Side-chain replacements in a nanobody against a helix-turn-helix protein

The site on this helix-turn-helix domain-containing protein from Ligilactobacillus ruminis posed a problem of mixed chemistry. Its helices and loops set aromatic and aliphatic side chains among acidic and polar ones, so a binder had to cover oily surface without stranding charges away from water.

Target sequence: MLNLNELKAERIRRGYSVEGLAQKMGHRKDWIYRRESGQATLGAYEFIEICQAMGCTEEETFSLFARLSHNWDKKGEDNLIHQ

Starting nanobody sequence: QVQLQESGGGLVMTGGSLRLSCAVSGRFSSFFTVAWFRQAPGKEREFVSGMQVVGGRTYSADSVKDRFTISRDKTKNTVYLQMNSLKPEDTAVYYCAAELLGPGYEIPRPSDLEYWGQGTQVTVSS

A model of the two together, with the target as the first chain:
Amino acid sequence: MLNLNELKAERIRRGYSVEGLAQKMGHRKDWIYRRESGQATLGAYEFIEICQAMGCTEEETFSLFARLSHNWDKKGEDNLIHQ
Amino acid sequence: QVQLQESGGGLVMTGGSLRLSCAVSGRFSSFFTVAWFRQAPGKEREFVSGMQVVGGRTYSADSVKDRFTISRDKTKNTVYLQMNSLKPEDTAVYYCAAELLGPGYEIPRPSDLEYWGQGTQVTVSS
Repeated sequence: MLNLNELKAERIRRGYSVEGLAQKMGHRKDWIYRRESGQATLGAYEFIEICQAMGCTEEETFSLFARLSHNWDKKGEDNLIHQ
Repeated sequence: QVQLQESGGGLVMTGGSLRLSCAVSGRFSSFFTVAWFRQAPGKEREFVSGMQVVGGRTYSADSVKDRFTISRDKTKNTVYLQMNSLKPEDTAVYYCAAELLGPGYEIPRPSDLEYWGQGTQVTVSS
């Protein structure tokens, strides 16, 4: 399961609000919030779209995905909480 | 979200060549890793060759790296496996497989790949 906190952290580090990033992508204001909170499923295609909107290079996109997929298991508890 | 279709298999004599095609339909992305696997009767599925599409990085199993080349047609959603100097031990069902955001620099295990084709039979006769 993906560690969505890594996505949230990267968005914040790059200076985007949830509403601002959603609007930049042409989505409704809550689109990012719902995917960061787990209220909507974040698929691989949506992840790539978010990274492109944040100006990530291809290398940065793969690196961020690795942190989402690897860091979710870091304490074992993420395995039980994240889907 | 994607479907994979292999083609190009068949019967060929030892020393011959075949080119397999993997046509990808649906939501193709340059962030896919595409790989070929093969399975001989009574054996486990084994990695043959793979490509990270966006970087064009490829690798092949040691047993085939001097004879098989993976490539893609950038104008089509198609990945190829050129197989030269074929041997009877290359006889197998060949599968095309893919994973979005898959690692392009590790040999993937079959469990690492989400999408699979139906396979195409390659038979190399003596």

All structures and outcomes here were computed, and none was confirmed by experiment. Numbering is sequential along each chain and follows no antibody scheme. Each trial modified the best design so far, called the working design, and was compared with it.

In trial 1, after Gly102Glu, the binder was predicted to hold the target more loosely than the working design did. This CDR3 glycine had grazed target Phe62, and the variant could not be placed reliably. A bulky, charged side chain may have been unwelcome beside that ring.

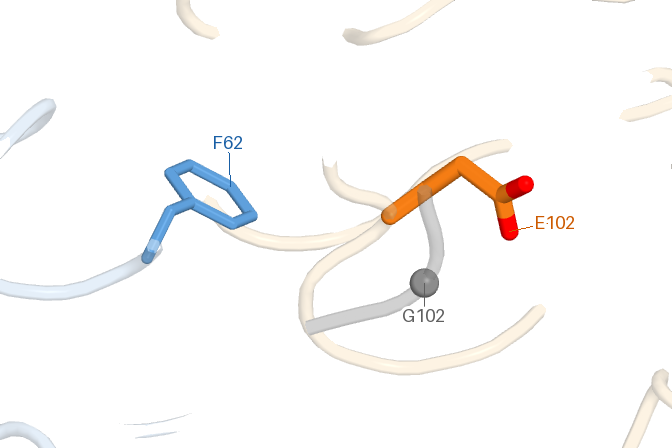
Gly102Glu overlaid on the earlier pose near target Phe62, with the old residue gray, the new one orange and the target blue. Throughout, dashed lines are the polar contacts of just the one model drawn; some don't hold up in repeat predictions, and the text doesn't count them.

In trial 2, the complex bearing Phe28Asn + Leu100Phe + Leu101Phe was modelled as looser. Binder Phe28 in CDR1 had no stable contact, whereas the CDR3 leucines together covered target Ala44, Tyr45, Phe47, Ile48, Phe62 and Phe65. Rings may have crowded that patch, though no dependable pose emerged to show it.

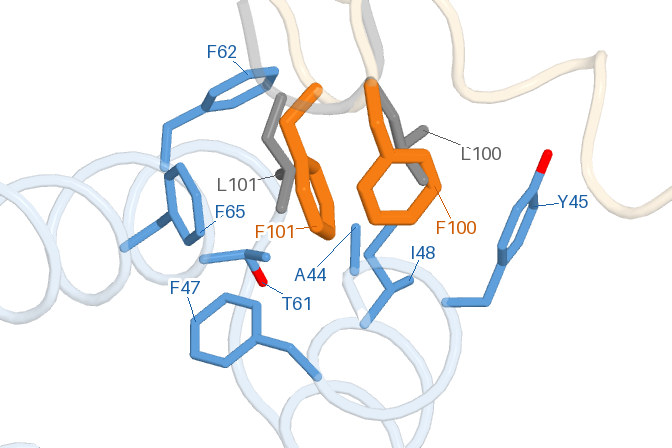
Leu100Phe + Leu101Phe overlaid on the earlier pose, with target Tyr45, Phe47, Ile48 and Phe65.

With Arg27Leu + Ser29Asn + Ser30Pro in trial 3, predicted binding went down. In CDR1, Arg27 had rested against target Tyr45 and made a backbone hydrogen bond to it, while the serines brushed target Ile48 and Glu58. The new pose was uncertain, and proline restricting the loop was only one possible cause.

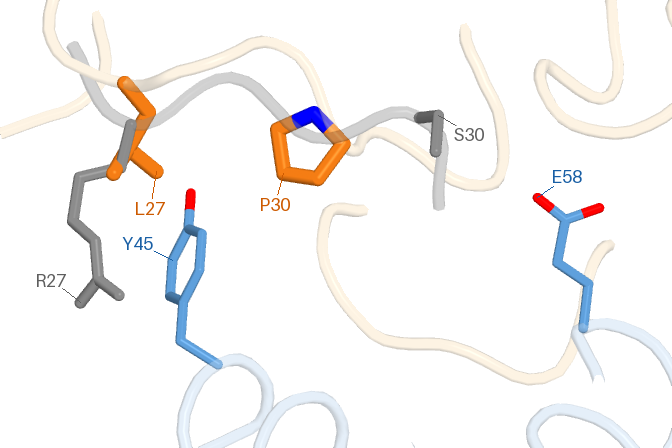
Arg27Leu + Ser30Pro overlaid on the earlier pose, with target Tyr45 and Glu58.

Once Arg27Ser was made in trial 4, the binder was expected to grip about as tightly as the working design, which was retained. The pose moved and serine only skimmed target Tyr45, suggesting that the arginine's contacts there were dispensable.

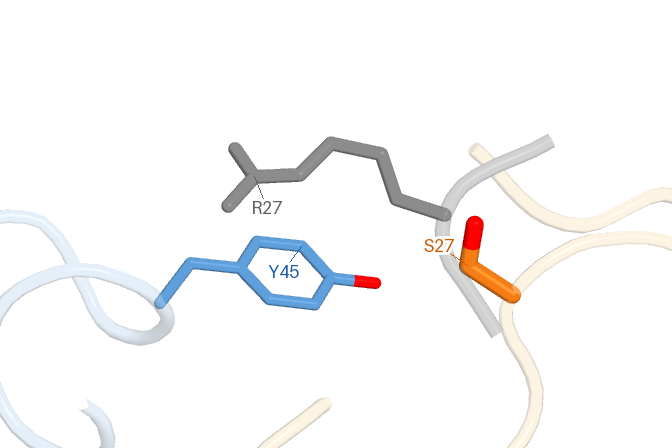
Arg27Ser beside target Tyr45.

In trial 5, after Arg27Lys + Leu101Tyr, the predicted hold was looser. No trustworthy pose remained. Since binder position 27 had tolerated serine, the likelier cause was tyrosine, which brought a ring and a hydroxyl to the leucine's nonpolar seat around target Phe47 and Ile48.

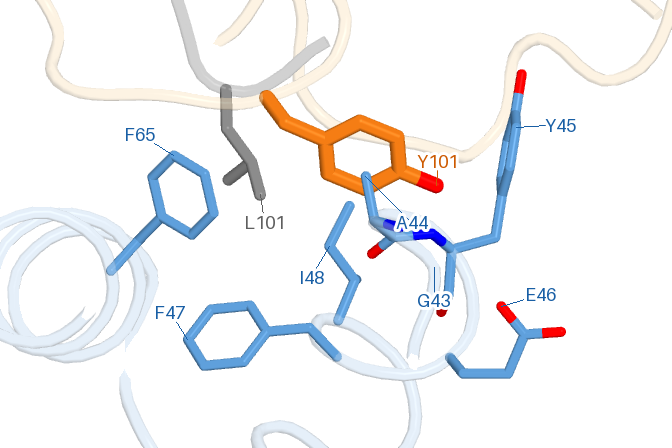
Leu101Tyr overlaid on the earlier pose, with target Ala44, Phe47, Ile48 and Phe65.

In trial 6, the complex bearing Phe28Tyr was predicted to be far tighter, and the variant became the working design. Where phenylalanine had lacked a steady partner, tyrosine lay against target Tyr45, Ile48, Glu49 and Gln52 and hydrogen-bonded to that glutamine. The binder shifted, bringing its Val53 onto target Phe62 and taking its Arg27 off target Tyr45. The added hydroxyl probably anchored the ring where nonpolar and polar surface met.

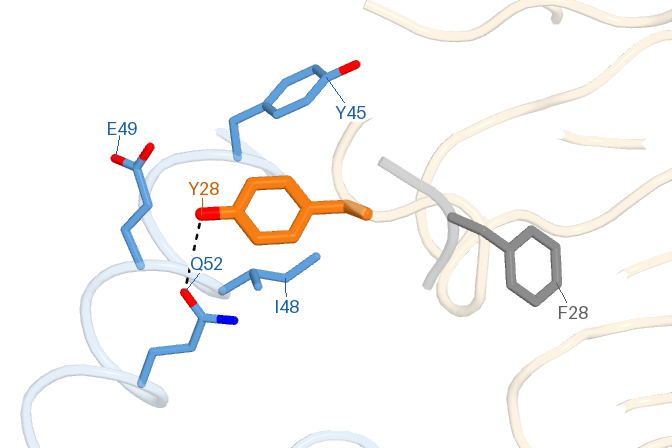
Phe28Tyr with target Tyr45, Ile48, Glu49 and Gln52, the old binder overlaid on the new pose.

With Leu100Val in trial 7, computed binding stayed put, and leucine was kept. The shorter CDR3 side chain still met target Ala44 and Tyr45 but missed Ile48. Binder Tyr28 switched its hydrogen bond to target Glu49, and binder Phe32 gained target Tyr45, perhaps offsetting the loss.

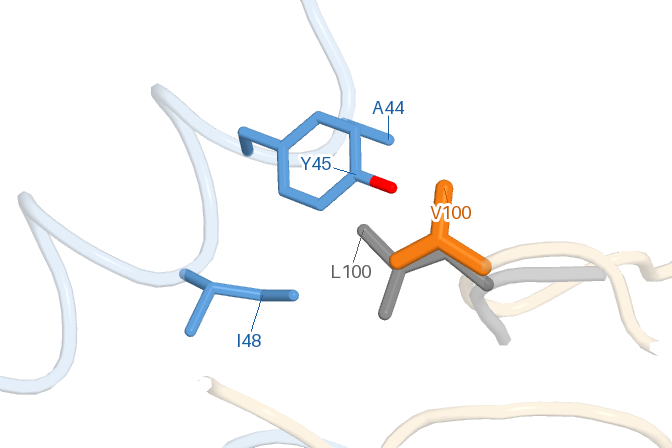
Leu100Val with target Ala44, Tyr45 and Ile48.

Once Leu101Ile + Gly102Ser + Tyr115Asn was made in trial 8, the expected grip was looser. In an altered pose, isoleucine kept target Ile48 and Phe65 but lost Ala44, Phe47 and Phe62, while serine grazed Phe65. At the end of CDR3, asparagine gave up the tyrosine's hydrogen bond to target Tyr45. Either the reduced packing or the missing bond could have mattered.

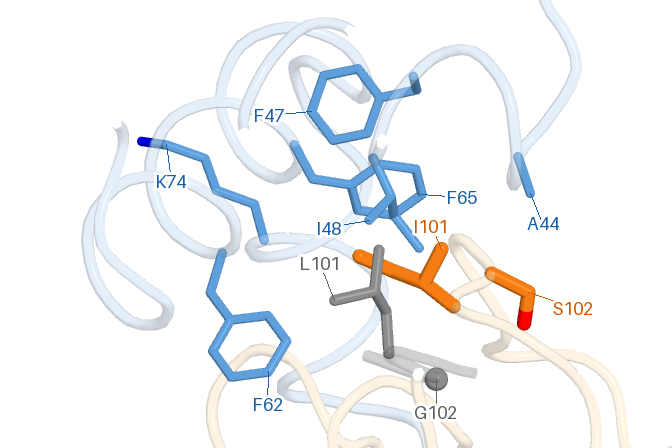
Leu101Ile + Gly102Ser with target Ala44, Phe47, Ile48, Phe62 and Phe65.

In trial 9, after Gly102Ser + Gly104Glu, the binder was predicted to hold about as tightly, and neither replacement was adopted. The new CDR3 side chains made only glancing contact, with target Phe65 and Ala66. Binder Pro103 gained target Ser69 as binder Leu101 lost target Ala44, apparently an even trade.

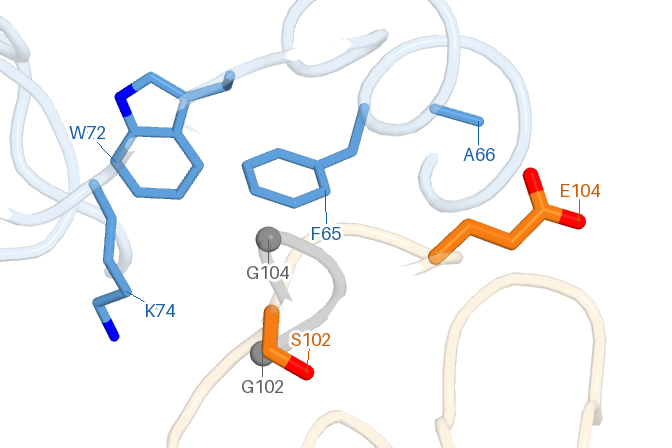
Gly102Ser + Gly104Glu with target Phe65, Ala66, Trp72 and Lys74.

In trial 10, the complex bearing Tyr105Arg + Glu106Tyr + Glu114Ser was modelled as tighter, and all three CDR3 replacements were carried forward. The pose changed, and the new tyrosine leaned on target Lys75 where glutamate had found no partner. Arginine skimmed target Trp72, and serine made no lasting contact. Removing two acids and adding a base may also have suited this acidic site, but no replacement was tested alone.

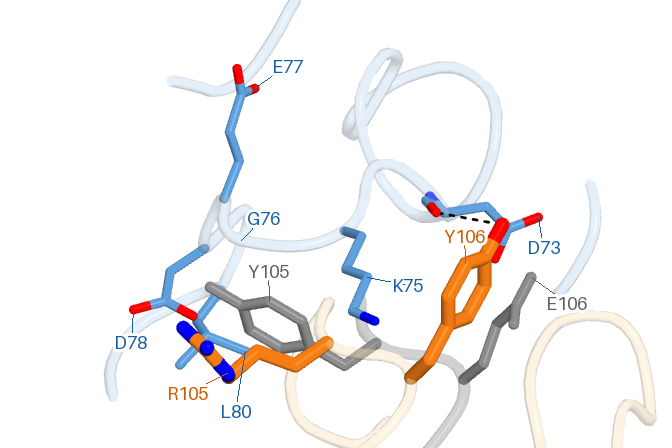
Tyr105Arg + Glu106Tyr with target Asp73, Lys75, Glu77 and Asp78.

With Val54Phe in trial 11, predicted binding fell sharply. This CDR2 valine had nestled among target Phe62, Phe65, Ala66 and Trp72. Phenylalanine reached only the first two, and the displaced binder lost the contact between its Leu101 and target Phe62. The ring was probably too large for the space.

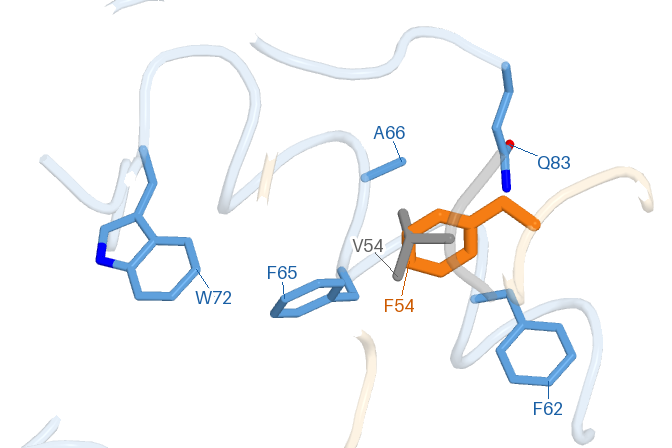
Val54Phe with target Phe62, Phe65, Ala66 and Trp72.

Once Glu99Leu + Pro103Arg was made in trial 12, the binder was expected to grip more tightly, and both CDR3 replacements joined the working design. Leucine reached target Gln83, which glutamate had not. Proline had only brushed target Trp72, whereas arginine lay against target Ser69 and hydrogen-bonded to it. Binder Leu101 also exchanged target Phe62 for Phe47. Either replacement, or their shared move toward positive charge, could have helped.

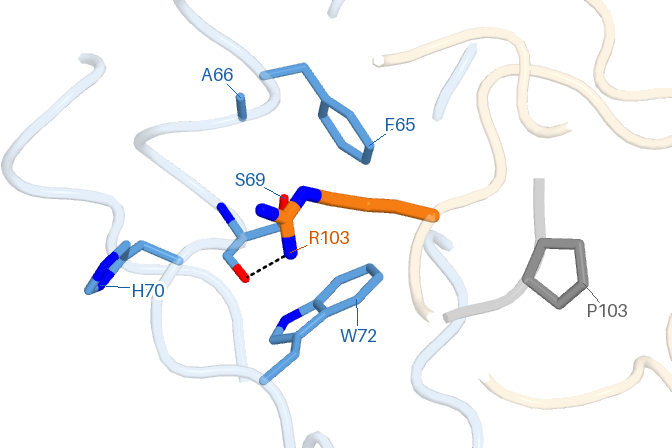
Pro103Arg with target Ser69, His70 and Trp72, the old binder overlaid on the new pose.

In trial 13, after Phe32His + Pro108Ala, the predicted hold was far looser. The variant had no reliable placement, yet Phe32 in CDR1 had merely grazed target Tyr45 and Pro108 in CDR3 had no regular partner. The contacts did not explain the result, though either residue may have supported loop shape.

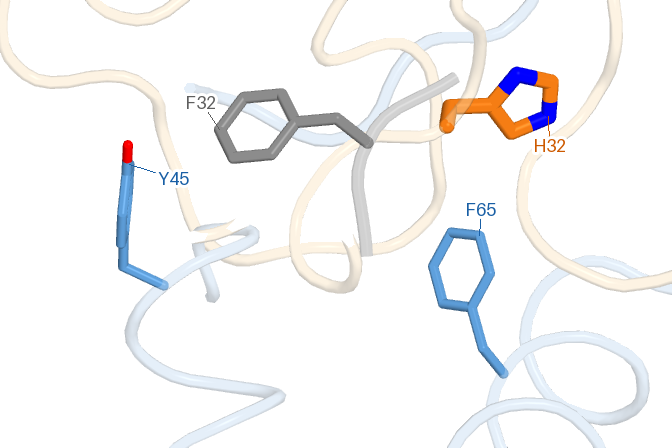
Phe32His overlaid on the earlier pose, with target Tyr45 and Phe65.

In trial 14, the complex bearing Ser30Thr + Leu101Arg was computed to be far looser. Binder Ser30 had hydrogen-bonded to target Glu58, and binder Leu101 had sat among target Ala44, Phe47, Ile48, Phe65 and Ile81. Burying a charge in that oily cluster was the likelier problem, but the pose was unresolved and threonine could have contributed.

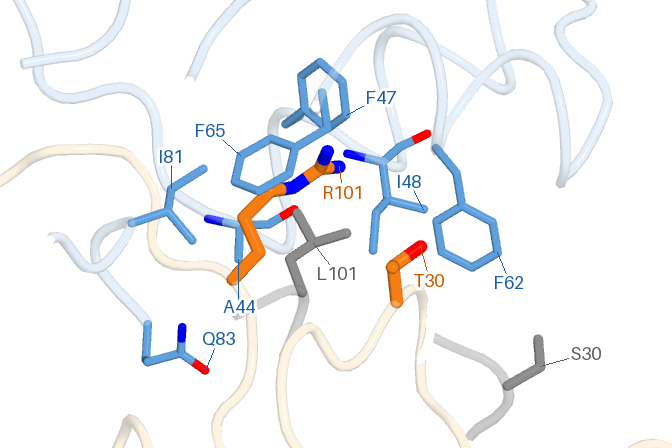
Ser30Thr + Leu101Arg overlaid on the earlier pose, with target Phe47, Ile48, Phe65 and Ile81.

With Tyr28Thr + Ser114Lys in trial 15, modelled binding dropped steeply. Of the tyrosine's partners, threonine kept only target Tyr45, and lysine lost a hydrogen bond that serine had by then formed to target Gln83. As the pose moved, binder Phe31 left target Ile48, Glu58 and Thr61, suggesting that the tyrosine had helped seat CDR1.

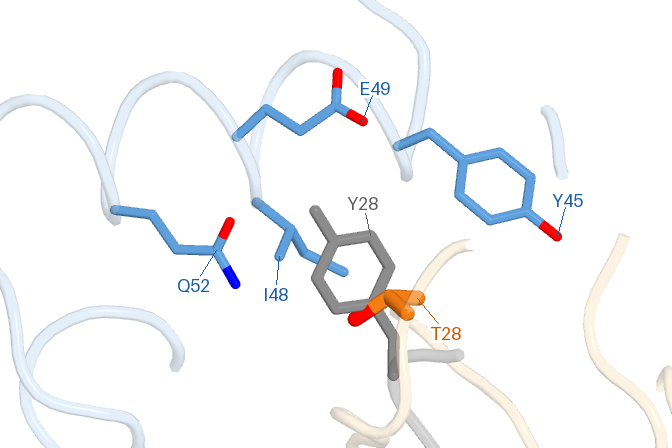
Tyr28Thr with target Tyr45, Ile48, Glu49 and Gln52.

Once Phe32Ile + Val53Tyr + Arg105His was made in trial 16, the expected grip was much looser. In CDR2, tyrosine lost the valine's contact with target Phe62, although the binder's own Gln52 moved onto that ring. Isoleucine made only slight contact, and position 105 had no steady contact before or after. Disturbed CDR2 packing and the loss of binder Phe32 were both plausible causes.

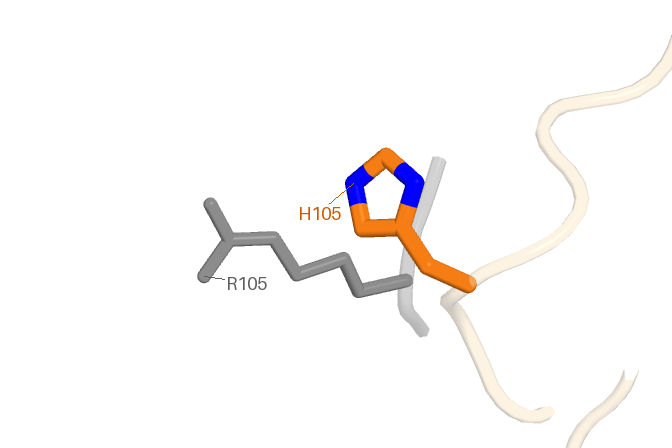
Arg105His, the old binder overlaid on the new pose, with no target residue near enough to draw.

In trial 17, after Phe32Trp + Val53Leu, the binder was predicted to hold far more loosely. Tryptophan still only skimmed target Tyr45, and leucine lost target Phe62. In the changed pose, binder Tyr28 left target Tyr45 and Ile48 and broke its hydrogen bond to target Gln52. Extra bulk at either position may have levered CDR1 away.

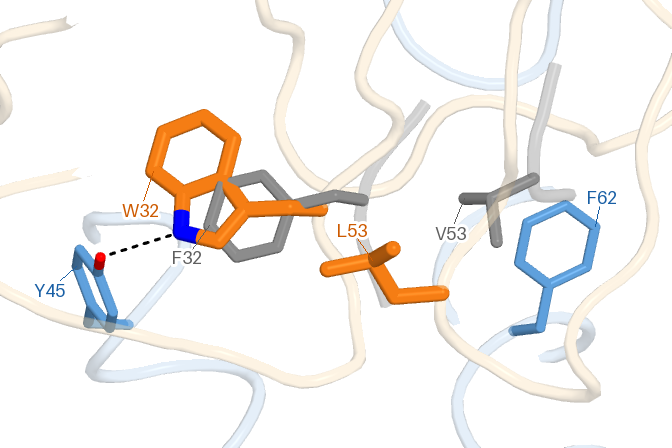
Phe32Trp + Val53Leu with target Tyr45 and Phe62.

The best design overall carried Phe28Tyr + Glu99Leu + Pro103Arg + Tyr105Arg + Glu106Tyr + Glu114Ser. It was predicted to bind far more tightly than the starting nanobody, with a confidently modelled interface.

Final sequence: QVQLQESGGGLVMTGGSLRLSCAVSGRYSSFFTVAWFRQAPGKEREFVSGMQVVGGRTYSADSVKDRFTISRDKTKNTVYLQMNSLKPEDTAVYYCAALLLGRGRYIPRPSDLSYWGQGTQVTVSS

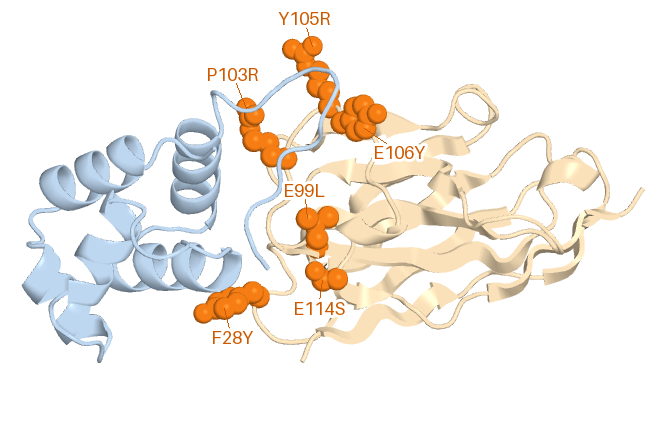
The whole final complex, with the target pale blue, the binder pale orange and side chains that differ from the start as orange spheres.

The predictions favored a closely fitted nonpolar core edged with hydrogen bonds. The clearest preference was for tyrosine at binder position 28, its ring against target Tyr45 and Ile48 and its hydrogen bond to target Gln52. Binder Phe31, Leu100 and Leu101 covered the hydrophobic helical surface, with compact valines at 53 and 54 against target Phe62. Position 100 also accepted valine. Around this core, the predictions favored a less acidic CDR3, with Leu99, Arg103, Tyr106 and Ser114 reaching target Ser69, Asp78 and Gln83, although these gains came in groups. They argued against glutamate at binder position 102 and phenylalanine at 54. Every variant that replaced binder Leu101, Phe32 or Val53 also fared worse, always alongside other replacements, so those residues are best retained until tested singly.